Designing a minibinder for an Oscillochloris osmotic signal transduction related protein

How does a small protein grip a surface that mixes oily and polar chemistry? This site, on an osmotic signal transduction related protein from Oscillochloris, sets aromatic rings and valines among arginines and amides, mostly on helices. A binder must cover nonpolar surface without leaving buried polar groups unpaired. Every structure here is computed, and every effect on binding is a model's judgement of the interface rather than a measurement.

Target sequence: MTENPSNPADEIVYPEQINTDFLMALFQNAYLKVSRDDVGDIFLKENFTTWIFPQEDGLQIRFMAQFKANLDLPRIPKLEYANMICDRMKLLRAYVDADDDIGFDYHLLVEGGITKRNIVFALRTFINYVQVALQRDTENVIS

Starting binder, 65 residues: RDEAFEEVKEYLEFWMEFYAENGPLTEDNKEMLLDFIEMMAQFLGLTEEEVEELKDIVEDFFEEH

The two are predicted to dock like this:
């Protein structure tokens, strides 16, 4: 089985190509409805907002979703939730920030090159894991 | 030959099983998978027949569970 080099999804992306303009075009060509905010950061709004950041001069791409915490609960249940998510889910880092807000992120390694297909699937996979993480918030630590 | 179809099918099967293990299946779960199929149809060049087969797999799974 031979690779089809004319398929855009199989094109390899290297770190020096990574910037917000490049990622916008990549995701738009994958038929994702990405937008930019006032400072130029890329986001995708579905059931929740996912942010997409080039990191470390293109060596990584960060996907991130952040949620307001339930202010009626103390910090320990939020930390227990974040730990449970890290224990149960793959690819996600779950954390409670200094403001008690709950975040999820994933840093996709670009160093060495990856296909556009891998970038699109990684974003989709991140979103799917966050969706499940939200469904697992049985104590409502997220408001 | 059918690399893209099998790749998408395996992805759907993984996520359907994972959703079922992690709580009751929801309409949002199903909708996300159906949207993924349509996106991949355009991105990877799936045929209409392949798209319908993948959608049937998802619909059957959600009816069964």
């Amino acid at each position: 089985m031979t690779e089809n080099p004319s398929n855009p999804a199989d094109e390899i992306v290297y770190p020096e190509q990574i910037n917000t303009d490049f990622l916008m075009a990549l995701f738009q060509n994958a038929y994702l409805k990405v937008s930019r905010d006032d400072v130029g950061d890329i986001f995708l709004k579905e059931n929740f907002t996912t942010w997409i950041f080039p990191q470390e001069d293109g060596l990584q791409i960060r996907f991130m979703a952040q949620f307001k915490a339930n202010l009626d609960l103390p910090r320990i249940p939020k930390l227990e939730y974040a730990n449970m998510i890290c224990d149960r889910m793959k690819l996600l880092r779950a954390y409670v920030d200094a403001d008690d807000d709950i975040g999820f992120d994933y840093h996709l390694l670009v160093e060495g090159g990856i296909t556009k297909r891998n970038i699109v699937f990684a974003l989709r996979t991140f979103i799917n894991y966050v969706q499940v993480a939200l469904q697992r918030d049985t104590e409502n630590v997220i408001s | 030959r059918d690399e893209a179809f099998e790749e998408v099918k395996e992805y759907l099967e993984f996520w359907m099983e994972f959703y079922a293990e992690n709580g009751p299946l929801t309409e949002d779960n199903k909708e996300m998978l159906l949207d993924f199929i349509e996106m991949m149809a355009q991105f990877l060049g799936l045929t209409e027949e392949e798209v319908e087969e993948l959608k049937d797999i998802v619909e059957d799974f959600f009816e069964e569970h």

Each candidate is compared with the baseline, the best design so far. Mutations are always in the binder, and the residues they are said to touch belong to the target.

What does Tyr11Phe + Tyr19Phe do? Both lie in the binder's first helix. Tyr11 rests on target Phe121 and Arg124 and hydrogen-bonds to Thr125 and Asn128, while Tyr19 touches Val132.

Result: The pair is predicted to boost binding and becomes the baseline. Phe11 keeps the packing without the hydrogen bonds, and Phe19 adds target Asn128. The hydroxyls may not have repaid the cost of shedding water.

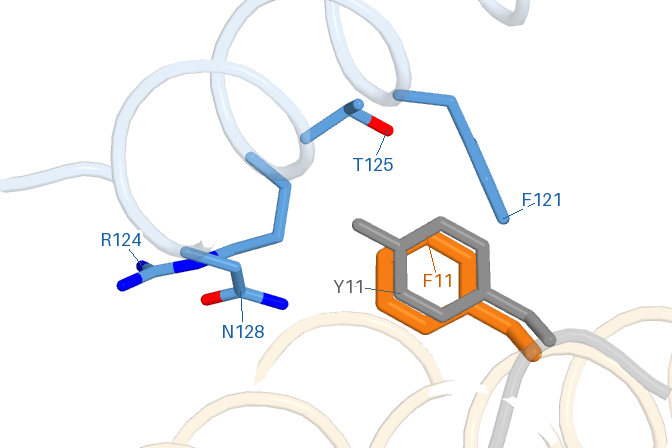
Tyr11Phe beside target Phe121, Arg124, Thr125 and Asn128, with the old side chain gray, the new one orange and target residues blue. These views use one predicted model apiece and draw its polar contacts as dashes; the text counts only contacts that most of the models share.

What about Trp15Phe, where the first helix meets target Thr125, Asn128 and Tyr129?

Result: Computed binding goes up sharply, and the mutation stays. Phe15 has the same partners, so contacts alone do not explain the gain. The smaller ring may fit more comfortably.

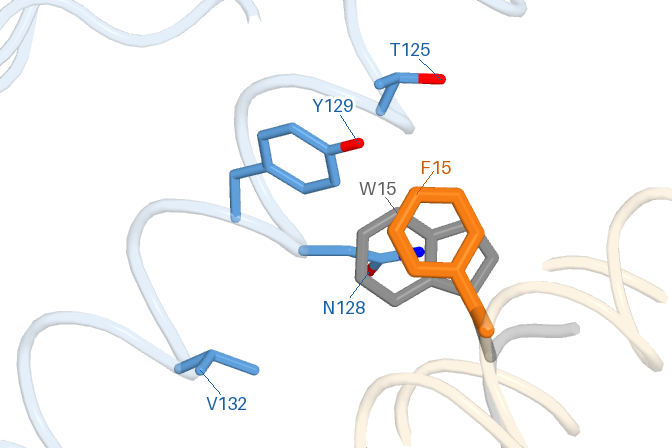
Trp15Phe with target Thr125, Asn128 and Tyr129.

How does Met39Gln + Gln42Lys + Gly45Asp fare? In the second helix, Met39 touches target Tyr31 and Leu32, and Gln42 touches Tyr31. Gly45, in a loop, has no steady partner.

Result: This candidate scores above the baseline and replaces it. Gln39 hydrogen-bonds to target Arg124 and the Tyr31 backbone, Lys42 stays on Tyr31, and Asp45 grazes Asn7. The amide's bonds plausibly help, though its share is not isolated.

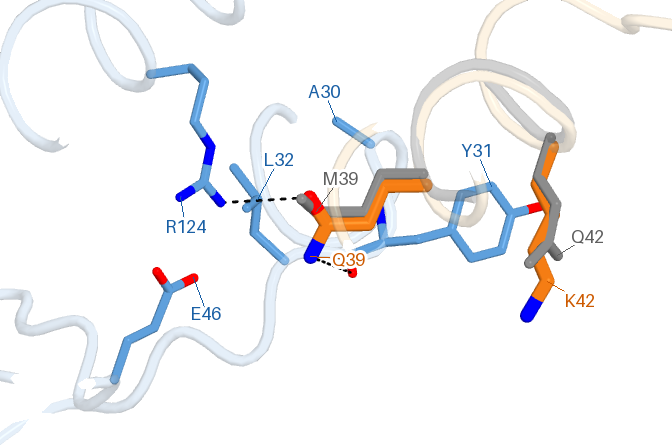
Met39Gln and Gln42Lys near target Tyr31, Leu32 and Arg124.

What follows from Phe11Tyr + Met32Val + Leu44Trp? Phe11 and Leu44 both contact target Phe121, while Met32, in the second helix, lies against Ile127, Asn128 and Gln131.

Result: Computed binding drops steeply, and the model cannot place the binder reliably. Crowding by tryptophan is one possible cause among the three changes.

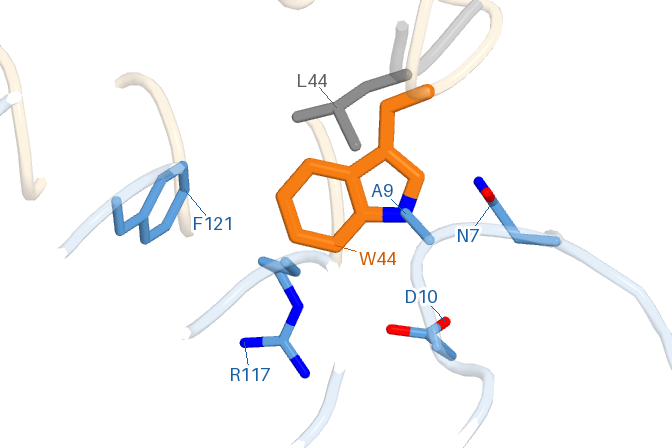
Leu44Trp near target Asn7, Arg117 and Phe121.

How does Val8Ile + Phe11Leu compare? Val8 only brushes target Phe121, whereas Phe11 covers both it and Arg124.

Result: It is far inferior by the score. Ile8 now presses on target Phe121, but Leu11 misses Arg124, and binder Glu7 and Phe15 lose some packing. Aliphatic chains may substitute poorly for a flat ring here.

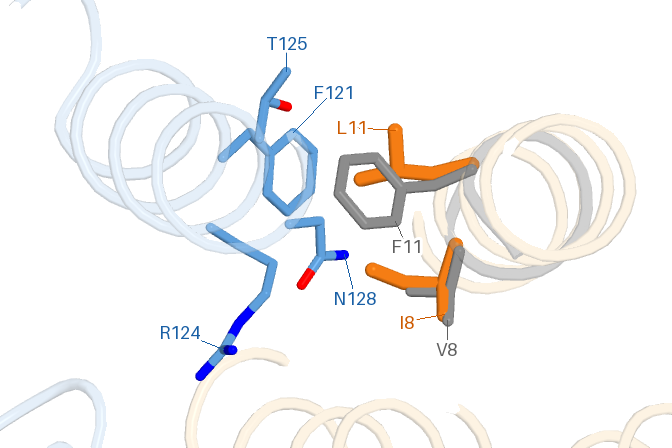
Val8Ile and Phe11Leu beside target Phe121 and Arg124.

What happens with Gln39Trp, which replaces the amide bonded to target Arg124 and the Tyr31 backbone?

Result: It is predicted to diminish binding greatly. Trp39 nestles against target Leu32, Leu44, Val120 and Arg124, but both hydrogen bonds vanish and binder Met32 changes partners. The added bulk apparently cannot make up for the lost polar pairing.

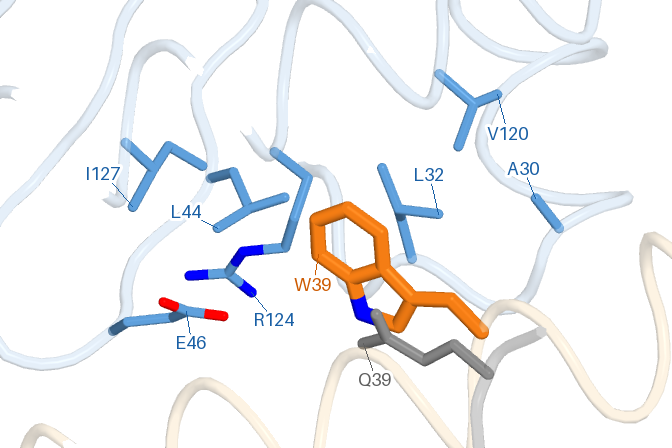
Gln39Trp among target Leu32, Leu44, Val120 and Arg124.

What does Asp2Ser + Pro24Leu + Asp28Gln bring? Asp2 has no lasting contact. Pro24, between the helices, skims target Gln135, and Asp28 skims Asn47 and Gln131.

Result: Computed binding goes up, and all three are carried forward. Leu24 lies across target Gln131, Val132 and Gln135, Gln28 hydrogen-bonds to Asn47, and Ser2 remains free. Binder Met32 shifts onto target Arg124. Firmer contact at this end probably accounts for the gain.

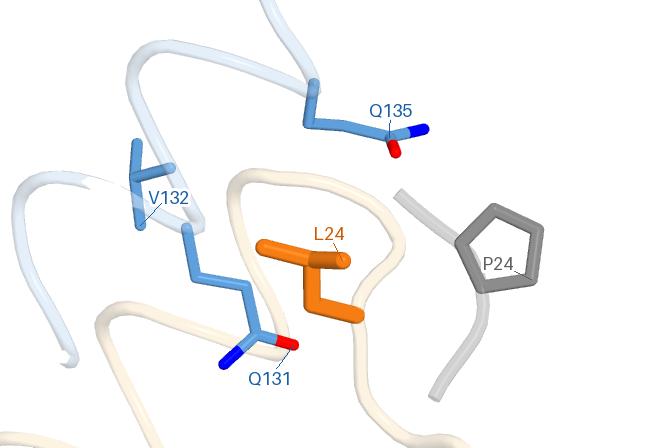
Pro24Leu with target Gln131, Val132 and Gln135, the old binder overlaid on the new pose.

What comes of Phe14Tyr + Met32Gln? Phe14 leans on target Tyr129, and Met32 on Arg124.

Result: The candidate scores level with the baseline, which stands. Tyr14 adds a hydrogen bond to target Tyr129, while Gln32 only grazes Asn47 and Gln131. The changes may be individually neutral or may cancel.

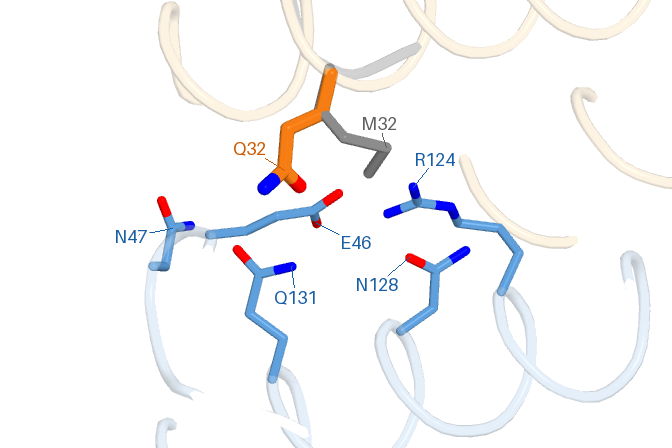
Met32Gln near target Asn47, Arg124 and Gln131.

Does Phe18Leu + Leu24Met + Lys42Arg matter? Phe18 contacts target Tyr129 and Val132, Leu24 spans Gln131, Val132 and Gln135, and Lys42 meets Tyr31.

Result: Computed binding is essentially unchanged, so the baseline remains. Each replacement keeps the same partners, suggesting that these positions accept similar chemistry in another shape.

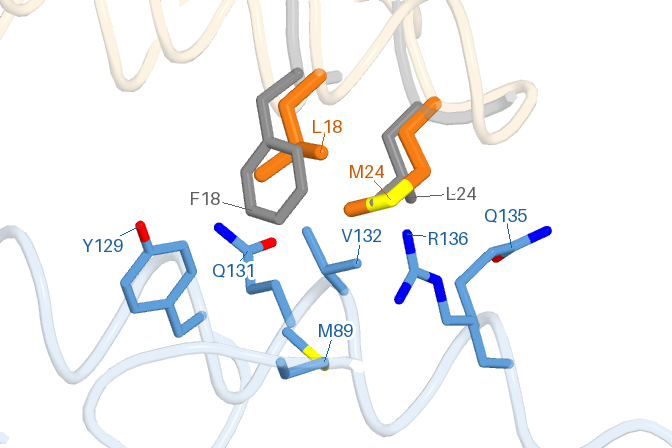
Phe18Leu and Leu24Met with target Tyr129, Gln131, Val132 and Gln135.

What is the effect of Phe19Trp + Phe43Met + Leu44Ala? Phe19 touches target Asn128 and Val132. Phe43 sits among Ala9, Asn29, Ala30, Lys116, Arg117 and Val120. Leu44 contacts Arg117 and Phe121, and its backbone bonds to Asn7.

Result: This scores far below the baseline, with no dependable pose. Removing nonpolar bulk from the end of the second helix could be costly, as could enlarging binder position 19.

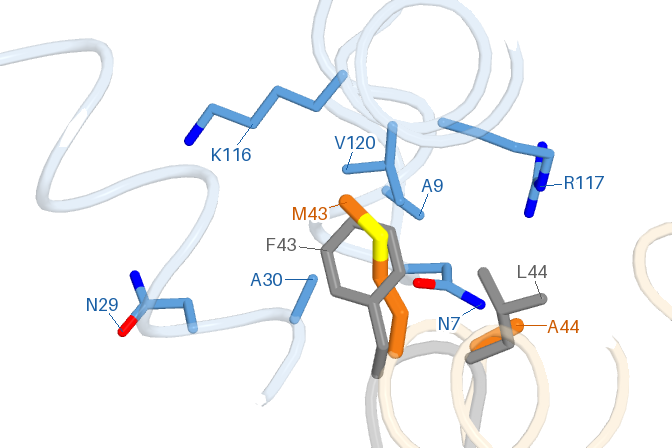
Phe43Met and Leu44Ala near target Ala9, Ala30, Arg117 and Val120.

How about Phe36Arg + Lys42Trp? Phe36, in the second helix, rests on target Phe121 and Arg124, and Lys42 on Tyr31.

Result: Predicted binding falls heavily, and the binder's placement is uncertain. Arg36 would bring positive charge close to target Arg124, a plausible penalty, though Trp42 may contribute.

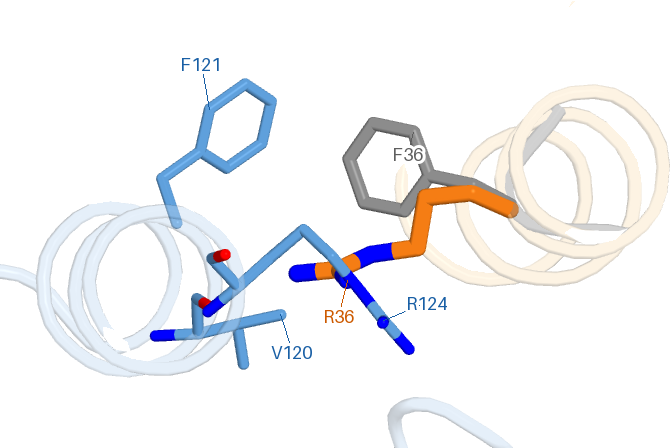
Phe36Arg with target Val120, Phe121 and Arg124, the variant overlaid on the earlier pose.

Where does Phe18Tyr + Asn22Pro + Asn29Ser lead? Phe18 meets target Tyr129 and Val132. Asn22, ending the first helix, touches Val132 and hydrogen-bonds to Arg136, while binder Asn29 bonds to Gln131.

Result: The candidate is much inferior by the score and finds no convincing pose. Proline cannot supply asparagine's side-chain bond and may distort the helix, but the cause is unresolved.

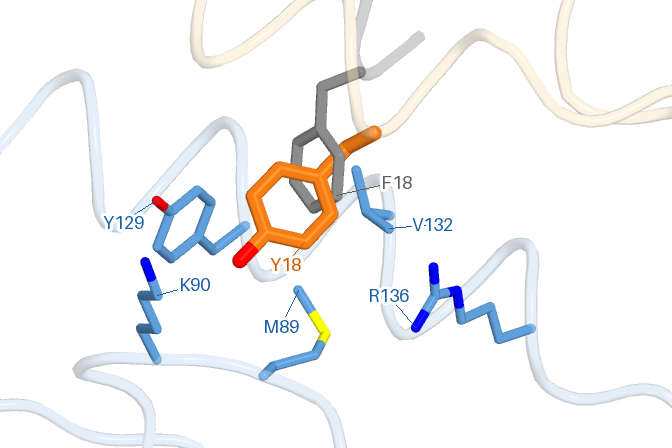
Phe18Tyr near target Met89, Tyr129 and Val132.

What does Glu7Gly + Phe11Tyr + Gly23Asn change? Glu7 forms a salt bridge with target Arg117 and touches Phe121. Phe11 covers Phe121 and Arg124, and Gly23 brushes Gln135.

Result: Computed binding goes down a long way. Tyr11 regains hydrogen bonds to target Thr125 and Asn23 still only brushes Gln135, while Gly7 loses the salt bridge. That loss, a more flexible helix or the returning hydroxyl could each be responsible.

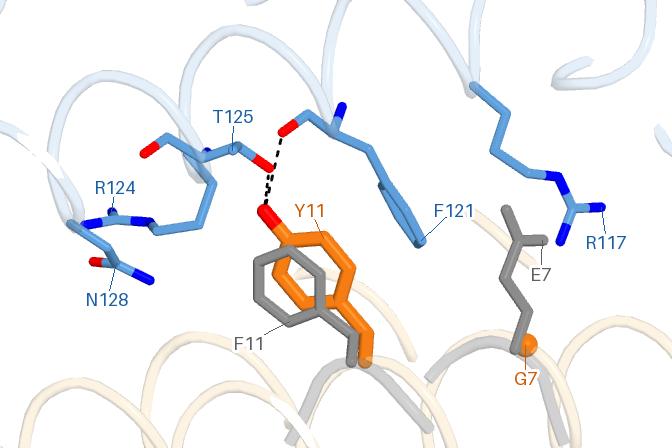
Glu7Gly and Phe11Tyr with target Arg117, Phe121 and Thr125.

And Glu7Asp, which shortens the acid lying against target Arg117 and Phe121?

Result: The two designs score about equally, and Glu7 is retained. Asp7 preserves the salt bridge and the Phe121 contact, so exact length seems unimportant when the charge remains.

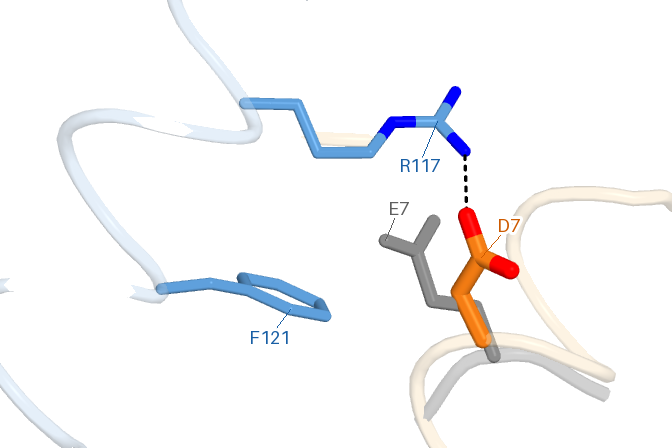
Glu7Asp beside target Arg117 and Phe121.

How does Phe18Trp + Phe19Ala + Gln39Glu do? The two rings flank target Val132, and Gln39 hydrogen-bonds to the Tyr31 backbone.

Result: The set is predicted to diminish binding severely, leaving the pose in doubt. Alanine would uncover nonpolar surface, tryptophan may crowd it, and glutamate lacks the amide's hydrogen-bond donor.

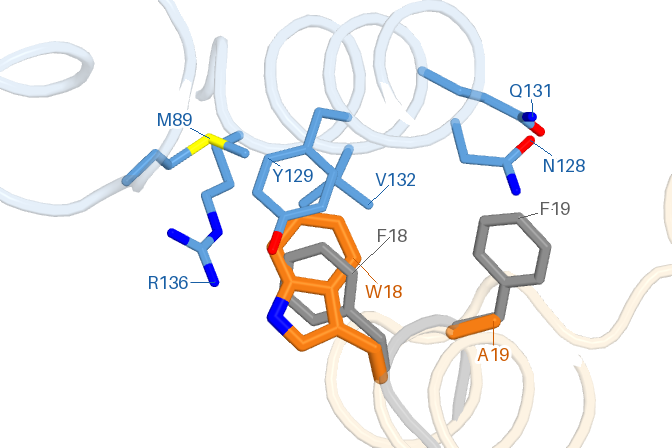
Phe18Trp and Phe19Ala near target Asn128, Tyr129 and Val132, the variant overlaid on the earlier pose.

What about Phe11Leu + Phe14Asn + Gln39Ala? Phe11 contacts target Phe121 and Arg124, Phe14 contacts Tyr129, and Gln39 bonds to Tyr31.

Result: It scores well below the baseline, and no trustworthy arrangement emerges. Losing two rings and a hydrogen-bonding group together probably removes too much of the interface.

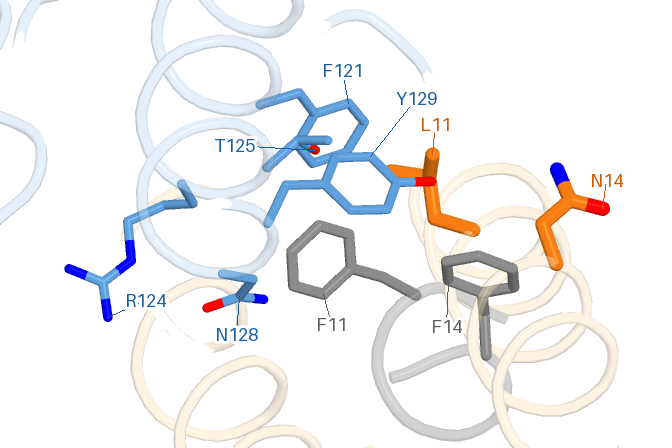
Phe11Leu and Phe14Asn near target Phe121, Arg124 and Tyr129.

What does Phe11Asn + Phe15Tyr do? Sitting one turn apart, these rings cover target Phe121, Arg124, Thr125, Asn128 and Tyr129.

Result: Computed binding plunges, and the model is unsure where the binder sits. Both mutations add polar groups where nonpolar rings packed, which may be costly to bury.

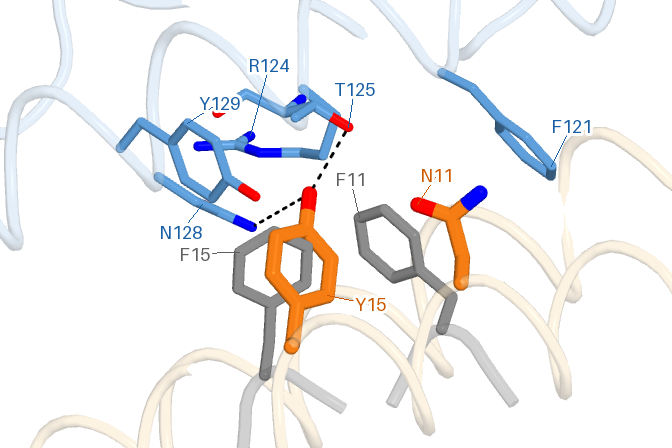
Phe11Asn and Phe15Tyr along target Phe121, Arg124, Thr125 and Tyr129.

How does Phe15His + Phe19Gln + Leu44Phe perform? Phe15 lies on target Thr125, Asn128 and Tyr129, Phe19 on Asn128 and Val132, and Leu44 on Arg117 and Phe121.

Result: By the score it is greatly inferior. His15 hydrogen-bonds to target Thr125 but leaves Asn128, Gln19 loses Val132, and Phe44 adds Ala9 while dropping the backbone bond to Asn7. Weaker packing along the first helix likely outweighs the additions.

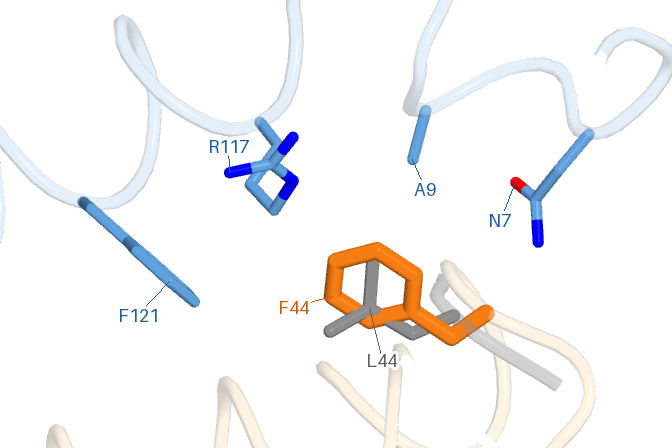
Leu44Phe with target Ala9, Arg117 and Phe121.

What follows from Glu27Asp + Asn29Thr + Met32Gln, all in the second helix? Glu27 has no steady partner, binder Asn29 hydrogen-bonds to target Gln131, and Met32 touches Arg124.

Result: The combination is predicted to boost binding and is adopted. Asp27 remains free and Thr29 only grazes target Gln131, while Gln32 hydrogen-bonds to both Asn47 and Gln131. It barely reached them when paired with Phe14Tyr, so its value may depend on its neighbours.

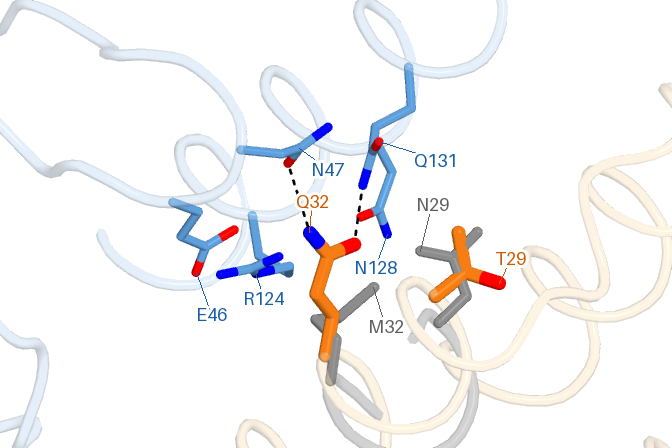
Asn29Thr and Met32Gln near target Asn47 and Gln131.

That candidate is the best overall, scoring far above the starting binder with a confidently modelled interface.

Final binder: RSEAFEEVKEFLEFFMEFFAENGLLTDQTKEQLLDFIEQMAKFLDLTEEEVEELKDIVEDFFEEH

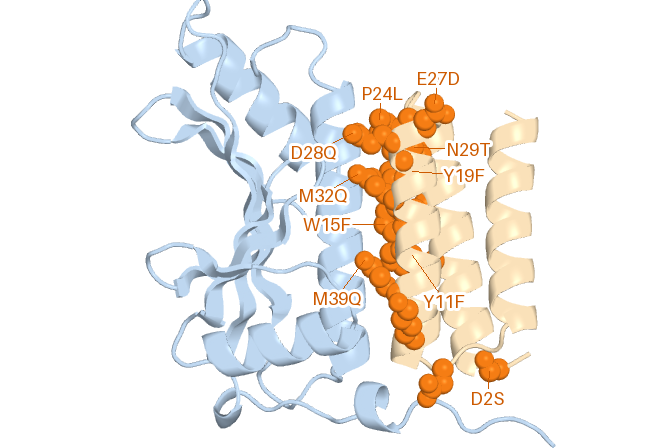
The final complex, with the target pale blue, the binder pale orange and side chains that differ from the start as orange spheres.

What, then, does this target want? The predictions favor a largely nonpolar face along its Phe121 to Val132 stretch, with phenylalanine at binder positions 11, 15 and 19. Position 15 gives the clearest evidence, since phenylalanine alone outscores tryptophan by a wide margin. Binder Phe36, Phe43 and Leu44 complete the packing around target Val120 and Phe121, although they were only changed in combinations. There appears to be room for tyrosine at binder position 14, leucine at 18, and leucine or methionine at 24.

Around that face, the predictions favor well-placed polar partners: an acid at binder position 7 for target Arg117, Gln39 for the Tyr31 backbone, and Gln28 and Gln32 for the Asn47 and Gln131 region, with lysine or arginine at 42 against Tyr31. They discourage tryptophan at 15 or 39 and, less certainly, smaller or more polar replacements for the central rings or a positive charge at 36. An extra hydrogen bond is no assurance of better predicted binding when packing is given up to make it.